The target is a DUF503 family protein from Bacillota.

Target sequence: MLVCVIKIDLRLFAVSSLKEKRSIVKSLIEKTKHKFTVSIAEIGEHDVWQAAQLGLALVGNSRSLLEREMNKILDFLEAGGEVEIVSVVHEIWGY

Starting binder, a nanobody numbered sequentially along its chain: QVQLQESGGGLVQAGGSLRLSCAASGRTDSIRRMGWFRQAPGTEREFVAAISWSDGSTYYADSVKGRFTISIDKAKNTVYLQMNSLKPEDTAVYYCAARVLVTSEGFSRYWGQGTQVTVSS

In silico complex, binder last:
Amino acid sequence: MLVCVIKIDLRLFAVSSLKEKRSIVKSLIEKTKHKFTVSIAEIGEHDVWQAAQLGLALVGNSRSLLEREMNKILDFLEAGGEVEIVSVVHEIWGY
Amino acid sequence: QVQLQESGGGLVQAGGSLRLSCAASGRTDSIRRMGWFRQAPGTEREFVAAISWSDGSTYYADSVKGRFTISIDKAKNTVYLQMNSLKPEDTAVYYCAARVLVTSEGFSRYWGQGTQVTVSS
């Protein structure tokens, strides 16, 4: 069994309030959960208007399949044009 | 690694058109998304348009929607930005960007050197 853990730093475009930022991030998390079988949450930058940090976890039995699924999720996060992915750190662990 | 080269910038009158090109070279098989950003003096770099390398889906900033069109020629590893109905507010340096597959080597995003677009009134 392999687990892929992912930390994503996002920049949000044209955000004018903390309330607006939180609405965008909540919507993005909900859409991602609806589209993919993934654990996802906001894990940092909660009080910063134009930044968000997401934590994700995937389970599988193949490193290449986990990396492919991770990259599909990254493409999906950028698809709406609301965010830019600034950095990604990931690790894959065997259990 | 990916190298990006923009072309097609210049001076144009308001209401005019320009077509930007961005040719990718190097490990182009790793590209997942290409796009355009722009930056005017004293401002932050802003998103303009992007295209998914896999399915050709396109995305636009609200400020350019309906006026700009992004397209791709996979055979030439080239992305285009057709800019119509140009306004003085579109004046900026336009940067091509590419996001590649995230692998064990980590996250990478590549930028061109930029091309100047100037729209006179």
């Amino acid at each position: 069994m392999l687990v892929c853990v992912i930390k994503i730093d996002l920049r949000l475009f044209a955000v004018s309030s903390l309330k607006e930022k939180r609405s965008i991030v909540k919507s993005l998390i909900e859409k991602t959960k609806h589209k993919f079988t993934v654990s996802i949450a906001e894990i940092g930058e909660h009080d910063v208007w134009q930044a968000a940090q997401l934590g994700l976890a995937l389970v599988g039995n193949s490193r290449s399949l986990l990396e492919r699924e991770m990259n599909k999720i990254l493409d999906f996060l950028e698809a709406g044009g609301e965010v830019e992915i600034v950095s990604v750190v990931h690790e894959i662990w065997g259990y | 690694q990916v190298q990006l080269q923009e072309s097609g910038g210049g001076l144009v009158q308001a209401g005019g058109s320009l077509r930007l090109s961005c040719a990718a070279s190097g490990r182009t098989d790793s590209i997942r998304r290409m796009g355009w950003f722009r930056q005017a003096p004293g401002t932050e770099r802003e998103f303009v348009a992007a295209i998914s390398w896999s399915d050709g889906s396109t995305y636009y900033a609200d400020s350019v929607k309906g006026r700009f069109t992004i397209s791709i020629d996979k055979a030439k590893n080239t992305v285009y930005l057709q800019m119509n109905s140009l306004k003085p507010e579109d004046t900026a340096v336009y940067y091509c960007a590419a996001r590649v597959l995230v692998t064990s080597e980590g996250f990478s995003r590549y930028w061109g050197q930029g091309t100047q677009v100037t729209v006179s009134s």

Every structure and every effect on binding described here is computed, and none has been measured.

## Step 1: Arg32 and Phe107

Do p.Arg32Leu and p.Phe107Val leave the binder's predicted affinity intact? No, it drops sharply. In the starting design, Arg32 of CDR1 forms a salt bridge with Asp75 on a target helix, while Phe107 of CDR3 rests on the target strand from Ile85 to Val88. Leucine has no charge to offer, and valine has less reach than a ring. The variant cannot be placed reliably, and either mutation could be responsible. The starting design remains the incumbent, our best so far.

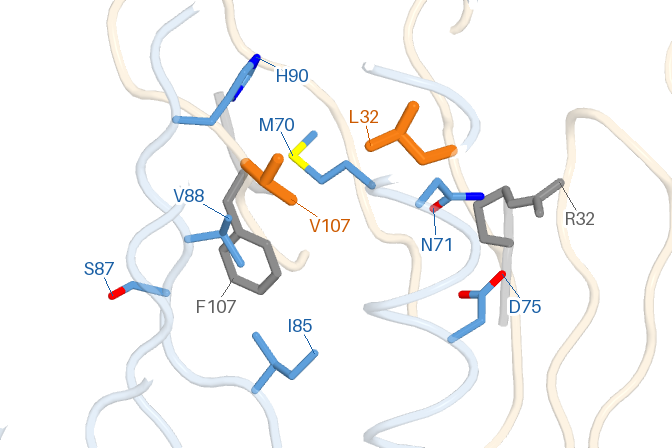
Binder mutations p.Arg32Leu and p.Phe107Val near target Asp75, Ile85 and Val88, with old side chains gray, new ones orange and target residues blue. Each close-up shows one of several predicted models, with close polar atoms joined by dashes; the text goes by what most predictions agree on, which may be fewer bonds.

## Step 2: Phe107

What consequence does p.Phe107Trp have for binding? It is predicted to become weaker. Tryptophan keeps the aromatic character of the phenylalanine lying along target Ile85 to Val88, but its double ring may need more room than this spot allows. That is only a guess, since the variant's position is uncertain. The incumbent stays.

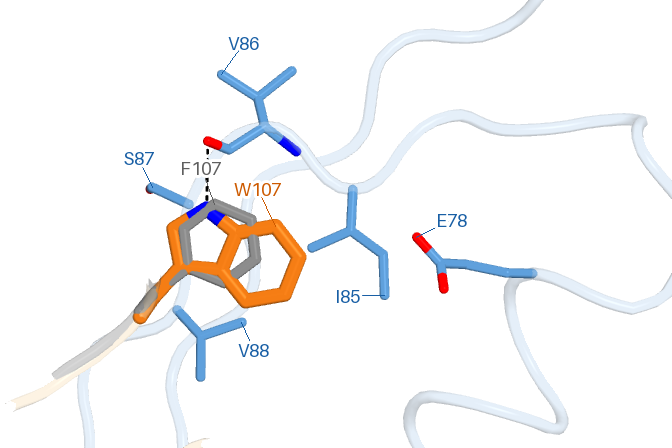
p.Phe107Trp beside target Ile85, Val86, Ser87 and Val88.

## Step 3: Tyr59 and Ser108

Do p.Tyr59Phe and p.Ser108Gly make this a weaker binder? No, a stronger one by prediction. Residue 59 in CDR2 leans on target Ala79 with or without its hydroxyl, and residue 108 in CDR3 has no lasting contact in either form. The binder's Arg109 even loses a hydrogen bond to the backbone of target Ile85, so the contacts do not explain the gain. A less polar ring might suit alanine, or glycine might ease the loop's shape. Both mutations enter the new incumbent.

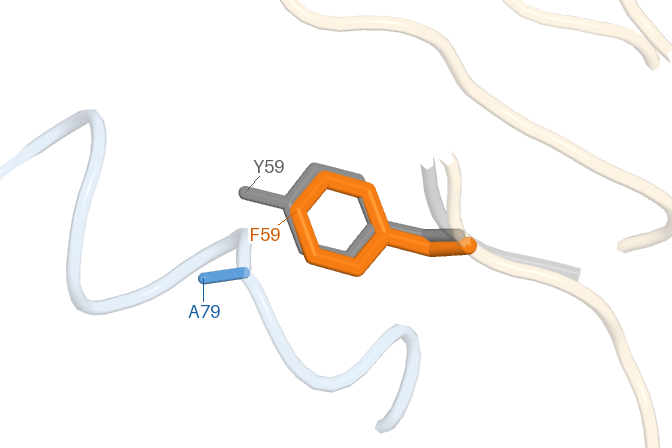
p.Tyr59Phe next to target Ala79.

## Step 4: Leu101 and Val102

After p.Leu101Pro and p.Val102Ile, does the binder attach better than before? No, it is expected to attach far less well. In the incumbent's CDR3, Leu101 lies against target Asn71. Val102 nestles among target Met70, Leu74 and Val88, and its backbone hydrogen-bonds to Asn71. Proline could bend the backbone away from that bond, or isoleucine could crowd the patch, but no dependable pose emerges to tell us. Neither is kept.

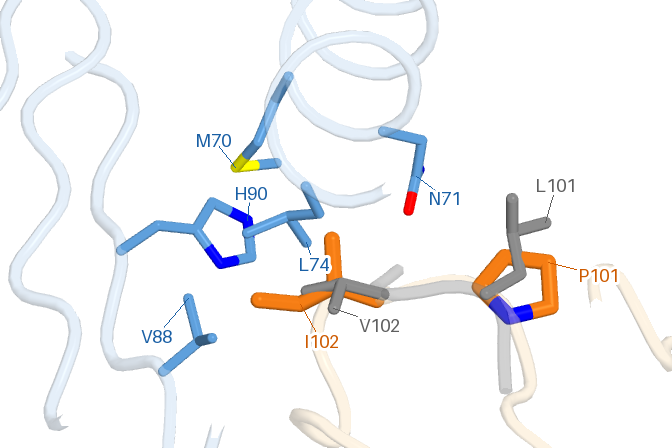
p.Leu101Pro and p.Val102Ile near target Met70, Asn71, Leu74 and Val88.

## Step 5: Leu101 and Arg109

Do p.Leu101Lys and p.Arg109Val make the binder stickier? Yes, it is modelled as stickier. Lys101 meets target Asn71 much as leucine did. Further along CDR3, Arg109 had salt bridges with target Glu78 and Glu84, whereas Val109 settles against Ile85, Val86 and Ser87, a largely hydrophobic stretch of strand.

The whole pose shifts. The binder's Arg33 picks up a salt bridge with target Glu84, and its framework Phe37 trades target Phe13 for Arg11 and Val86. Binder Phe59 leaves target Ala79, and binder Phe107 leaves target Ile85. Giving up salt bridges may be affordable because another arginine takes over Glu84 while valine covers a greasy surface. The credit belongs to the pair, and both are carried forward.

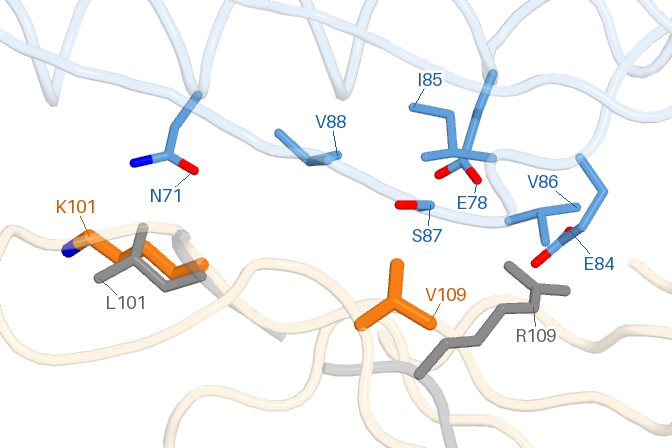
p.Leu101Lys and p.Arg109Val with target Asn71, Glu78, Glu84 and Ile85 to Val88.

## Step 6: Arg33 and Arg99

If p.Arg33Gly and p.Arg99Lys were the only differences from the incumbent, would predicted binding stay the same? No, it would fall steeply. Arg33 in CDR1 pairs with target Glu78 and Glu84. Arg99 in CDR3 pairs with target Asp75 and Glu78 and also lies against Ile85. Glycine removes one charge, and lysine keeps the other without the broad guanidinium group that can span neighboring carboxylates. The variant finds no convincing seat, and the incumbent stands.

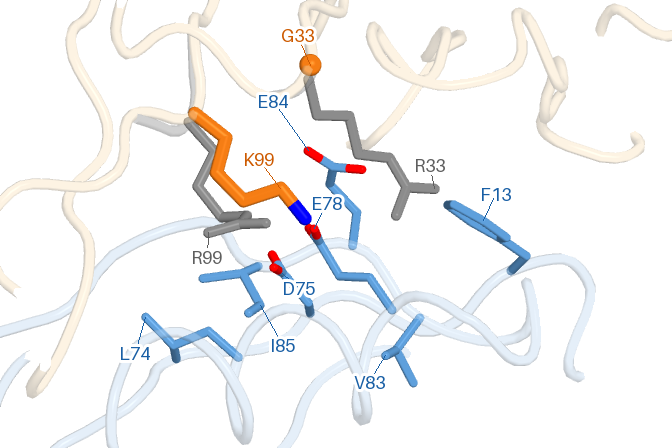
p.Arg33Gly and p.Arg99Lys laid onto the incumbent's pose, near target Asp75, Glu78 and Glu84.

## Step 7: Val109

Does computed affinity survive p.Val109Tyr intact? No, there is a large drop. Valine sits compactly against target Ile85, Val86 and Ser87, and with tyrosine the binder's placement becomes doubtful. A long, rigid ring probably cannot fit where a short branched side chain does. Val109 stays.

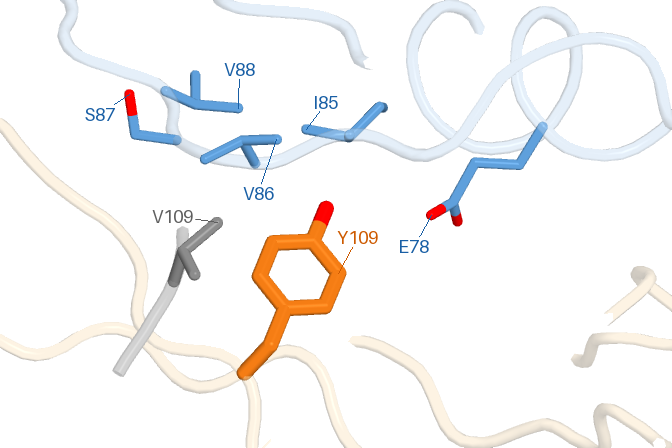
p.Val109Tyr beside target Ile85, Val86 and Ser87.

## Step 8: Thr103

What does p.Thr103Asn do to binding? The prediction is that it becomes much weaker. Thr103 in CDR3 only grazes target Glu67 and His90, so its contacts hardly explain why the variant lacks a clear pose. Perhaps threonine's branched side chain helps shape the loop for its neighbors. The mutation is dropped.

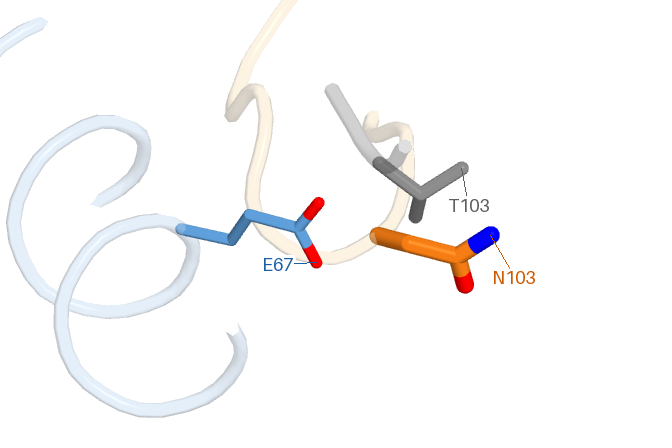
p.Thr103Asn laid onto the incumbent's pose, near target Glu67.

## Step 9: Arg32 and Arg99

Do p.Arg32Lys and p.Arg99Asn weaken the binder? Yes, the computed loss is severe. Both arginines form salt bridges with target Asp75, and Arg99 also reaches Glu78 and Ile85. Lysine preserves the charge at 32 with a different tip, while asparagine at 99 is short and neutral. Less positive charge facing the acidic helix is a plausible cause, though the pose is unresolved and we cannot divide the blame. Both arginines remain.

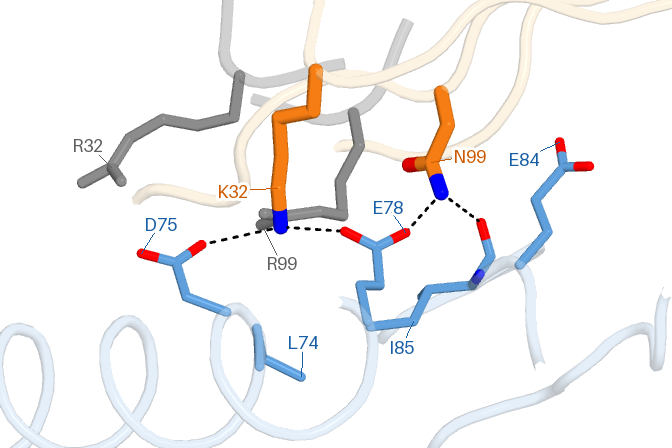
p.Arg32Lys and p.Arg99Asn near target Asp75, Glu78 and Ile85.

## Step 10: Arg33

With p.Arg33Gly alone, does the binder attach better? No, it is predicted to attach far less well, with no trustworthy pose. Glycine gives up the salt bridges to target Glu78 and Glu84 and the packing against Glu78, and it may loosen CDR1 as well. This mutation is therefore enough for a loss like that of step 6, which leaves the effect of lysine at 99 open. The incumbent keeps Arg33.

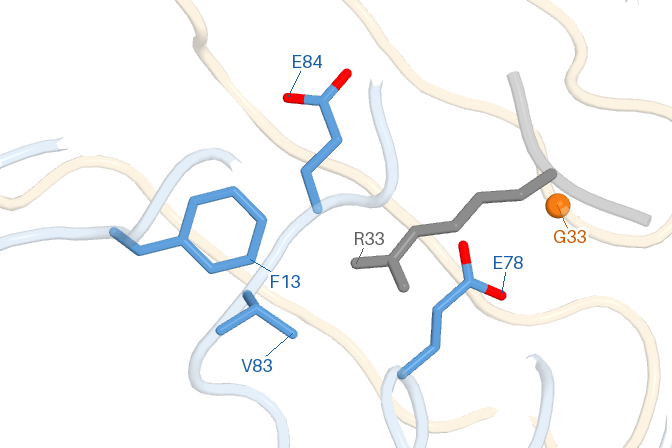
p.Arg33Gly near target Glu78 and Glu84.

## Step 11: Arg33 and Gly106

Is the binder stickier with p.Arg33Gly and p.Gly106Ser together? No, it is modelled as much less sticky. Gly106 in CDR3 merely brushes target His90, and serine there does not make up for removing the arginine that holds target Glu78 and Glu84. Placement is again uncertain, and we learn little about serine itself. Neither mutation is kept.

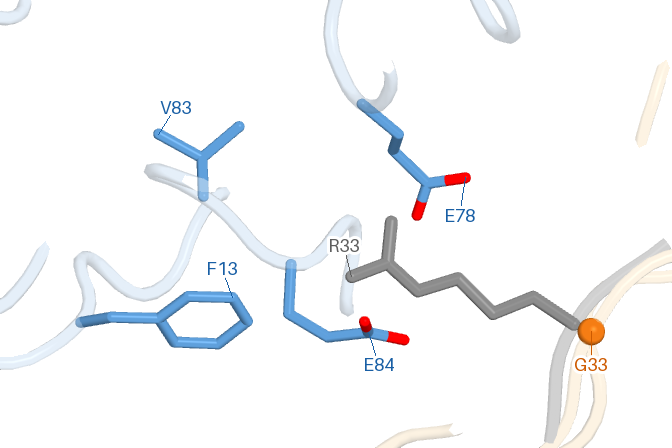
p.Arg33Gly laid onto the incumbent's pose, near target Phe13, Glu78 and Glu84.

## Step 12: Thr103 and Ser104

Would binding remain the same with only p.Thr103Lys and p.Ser104His? No, a large decrease is predicted. In the incumbent, Thr103 skims target Glu67 and His90, and the backbone of its CDR3 neighbor Ser104 hydrogen-bonds to Glu67. A lysine near a glutamate sounds attractive, yet no credible complex results. The larger side chains may disturb the turn that presents that backbone. The incumbent is unchanged.

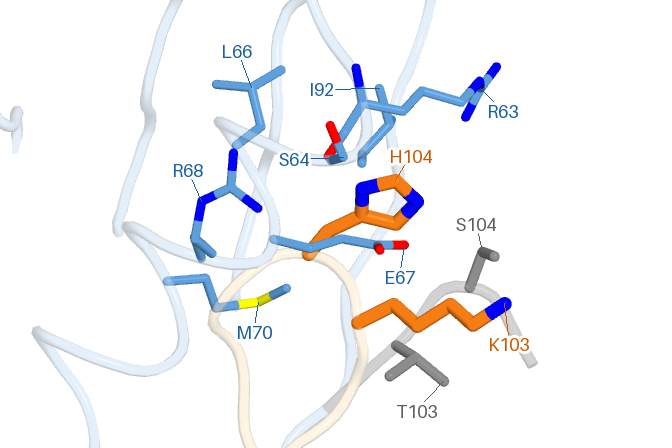
p.Thr103Lys and p.Ser104His laid onto the incumbent's pose, near target Ser64, Glu67, Arg68 and Met70.

## Step 13: Thr103

Does p.Thr103Glu preserve the expected affinity? No, it falls a long way, and the pose is undetermined. Repulsion from target Glu67, which threonine just reaches, may contribute. But neutral asparagine also fares badly here, as does lysine in its pair, so a need for threonine's shape is the inference that fits them all. Thr103 stays.

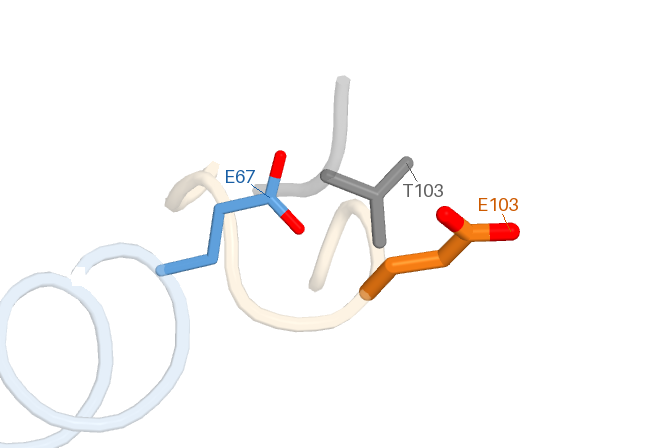
p.Thr103Glu laid onto the incumbent's pose, beside target Glu67.

## Step 14: Phe59 and Ser104

How do p.Phe59Tyr and p.Ser104Ala affect binding? It is computed to become far weaker. Phe59 now rests on the target's loop residues Phe13 and Gly81, where a hydroxyl might be unwelcome. Alanine could in principle keep the backbone bond from Ser104 to target Glu67, but serine's own hydroxyl may steady the turn. With no firm pose, neither idea can be checked, and both mutations are set aside.

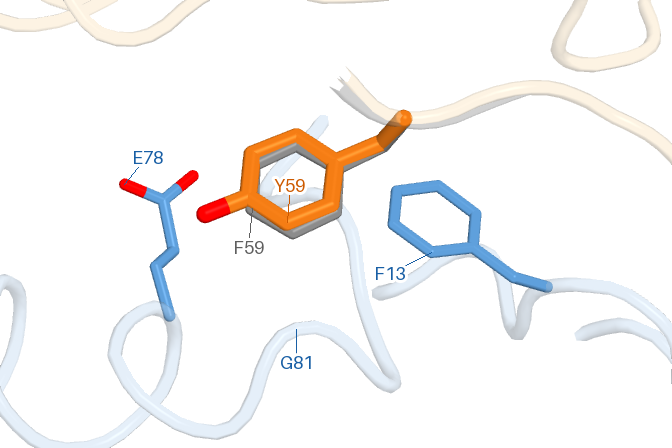
p.Phe59Tyr laid onto the incumbent's pose, near target Phe13, Glu78 and Gly81.

## Step 15: Arg33 and Val102

Do p.Arg33Val and p.Val102Ala make a weaker binder? Yes, a much weaker one in the prediction. Valine at 33 cannot pair with target Glu78 and Glu84. Val102 fits against target Met70 and His90, and alanine would cover less of that surface even if the backbone bond to Asn71 survived. The variant cannot be positioned with confidence, and losing Arg33 might account for that alone. The incumbent holds.

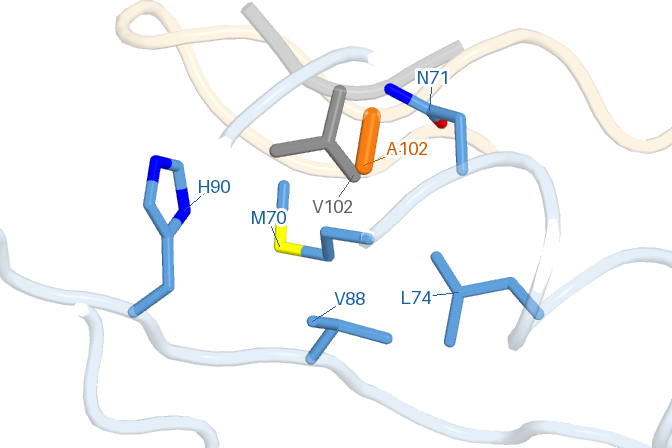
p.Val102Ala near target Met70, Asn71 and His90.

## Step 16: Phe107

Does the binder attach better after p.Phe107Leu? Yes, it is predicted to attach better. Phe107 began on the target strand, but in the shifted pose it has no persistent contact, and neither does leucine. The contacts therefore offer no explanation. A somewhat smaller hydrophobic side chain may suit CDR3 itself, which would agree with the earlier loss from tryptophan. Valine, tried with another mutation and before the shift, is no fair comparison. Leu107 joins the incumbent.

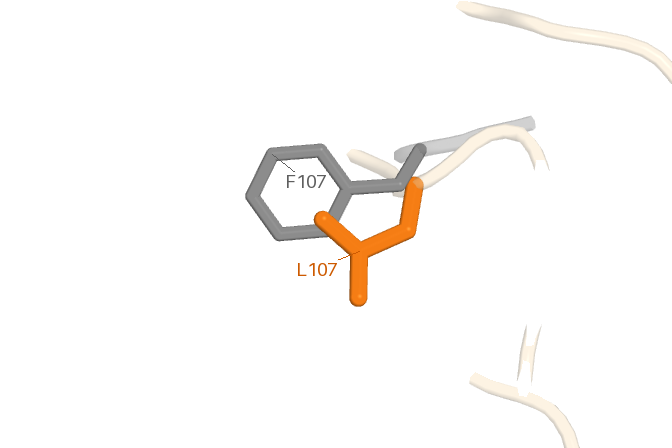
p.Phe107Leu, with no target residue close enough to be drawn.

## Step 17: Phe59 and Lys101

Do p.Phe59Tyr and p.Lys101Leu, both returns to starting residues, make the binder stickier? No, it is expected to be less sticky. Either ring at 59 lies on target Gly81, and Leu101 actually packs against target Asn71, which lysine now scarcely reaches. More contact need not mean a better design. Lysine's charge may suit this acidic face from a distance, or the hydroxyl at 59 may carry a cost. The incumbent keeps Phe59 and Lys101.

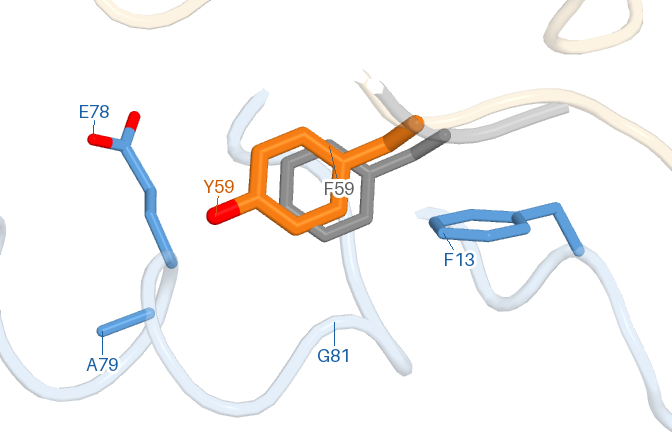
p.Phe59Tyr near target Phe13, Ala79 and Gly81.

## Step 18: Arg33 and Ser104

If only p.Arg33Lys and p.Ser104Leu were changed, would modelled binding hold steady? No, it would decrease greatly. Arg33 now forms a salt bridge with target Glu84, hydrogen-bonds to the backbone of Glu78 and packs against both, a combination lysine may struggle to reproduce. Leucine adds greasy bulk where the backbone of Ser104 meets target Glu67. No reliable arrangement is found, either mutation could be the cause, and neither is retained.

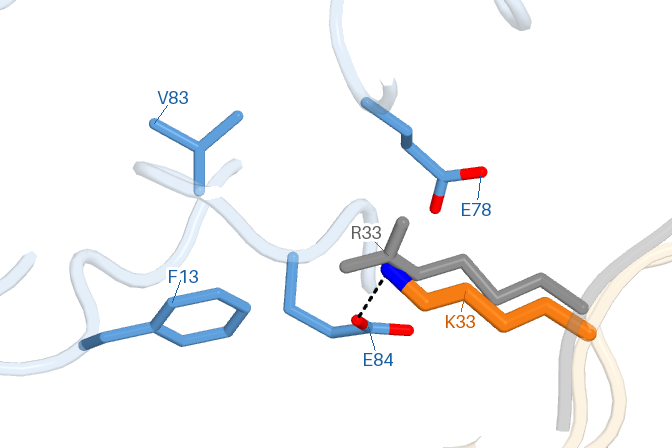
p.Arg33Lys near target Glu78 and Glu84.

## Step 19: Arg99 and Thr103

Do p.Arg99Lys and p.Thr103Glu leave predicted affinity intact? No, it drops heavily, and the binder's position becomes unclear. Lysine may serve target Asp75, Glu78 and Ile85 less well than arginine. However, glutamate at 103, near target Glu67, has already caused a large loss alone, so we cannot assign this one to lysine. The incumbent stays.

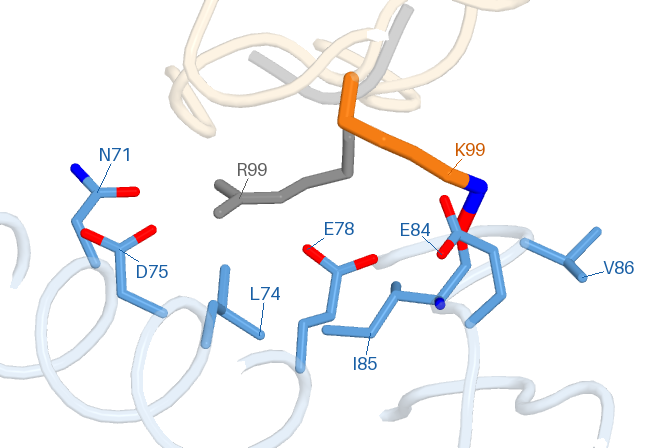
p.Arg99Lys near target Asp75, Glu78 and Ile85.

## What the target wants

The best design is the incumbent from step 16, carrying p.Tyr59Phe, p.Leu101Lys, p.Phe107Leu, p.Ser108Gly and p.Arg109Val. It is predicted to bind far better than the starting design, and its interface is modelled with confidence.

Its sequence is: QVQLQESGGGLVQAGGSLRLSCAASGRTDSIRRMGWFRQAPGTEREFVAAISWSDGSTFYADSVKGRFTISIDKAKNTVYLQMNSLKPEDTAVYYCAARVKVTSEGLGVYWGQGTQVTVSS

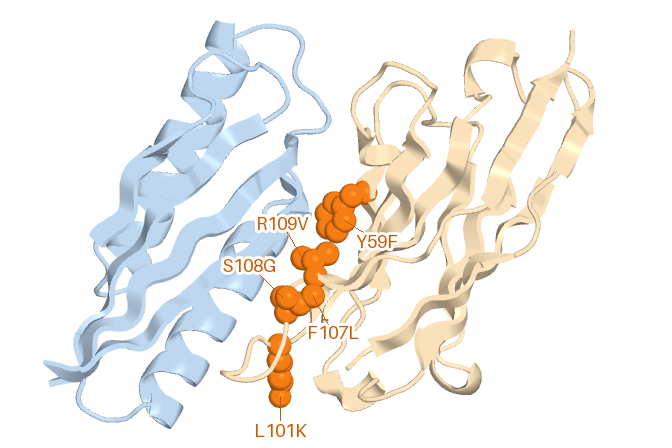
The final complex, with the target pale blue, the binder pale orange and side chains that differ from the start as orange spheres.

The predictions favor arginines facing the target's acidic residues: binder Arg32 for Asp75, Arg33 for Glu78 and Glu84, and Arg99 for Asp75 and Glu78. Every variant that replaces one fares much worse, although only Arg33 is tested alone. In return, the binder's framework Glu44 pairs with target Arg11.

Beside these charges, they favor compact hydrophobic side chains, with binder Val102 against target Met70, Val88 and His90, and Val109 against Ile85 and Val86. Aromatic residues complete the surface: binder Phe37 on target Glu84 and Val86, Phe47 on Phe13 and Glu84, Trp111 on Val86, and Phe59 on Gly81.

They also favor keeping binder Val102, Thr103 and Ser104 together, a stretch whose backbone bonds to target Asn71 and Glu67. Leucine is preferred to phenylalanine at binder position 107 despite having no steady contact, while Lys101 and Gly108 are supported only as members of pairs. The changes to avoid, by these predictions, are stripping away the arginines at 32, 33 and 99, putting a bulkier ring at 107 or a tyrosine at 109, and treating Thr103 as free to vary because it touches so little.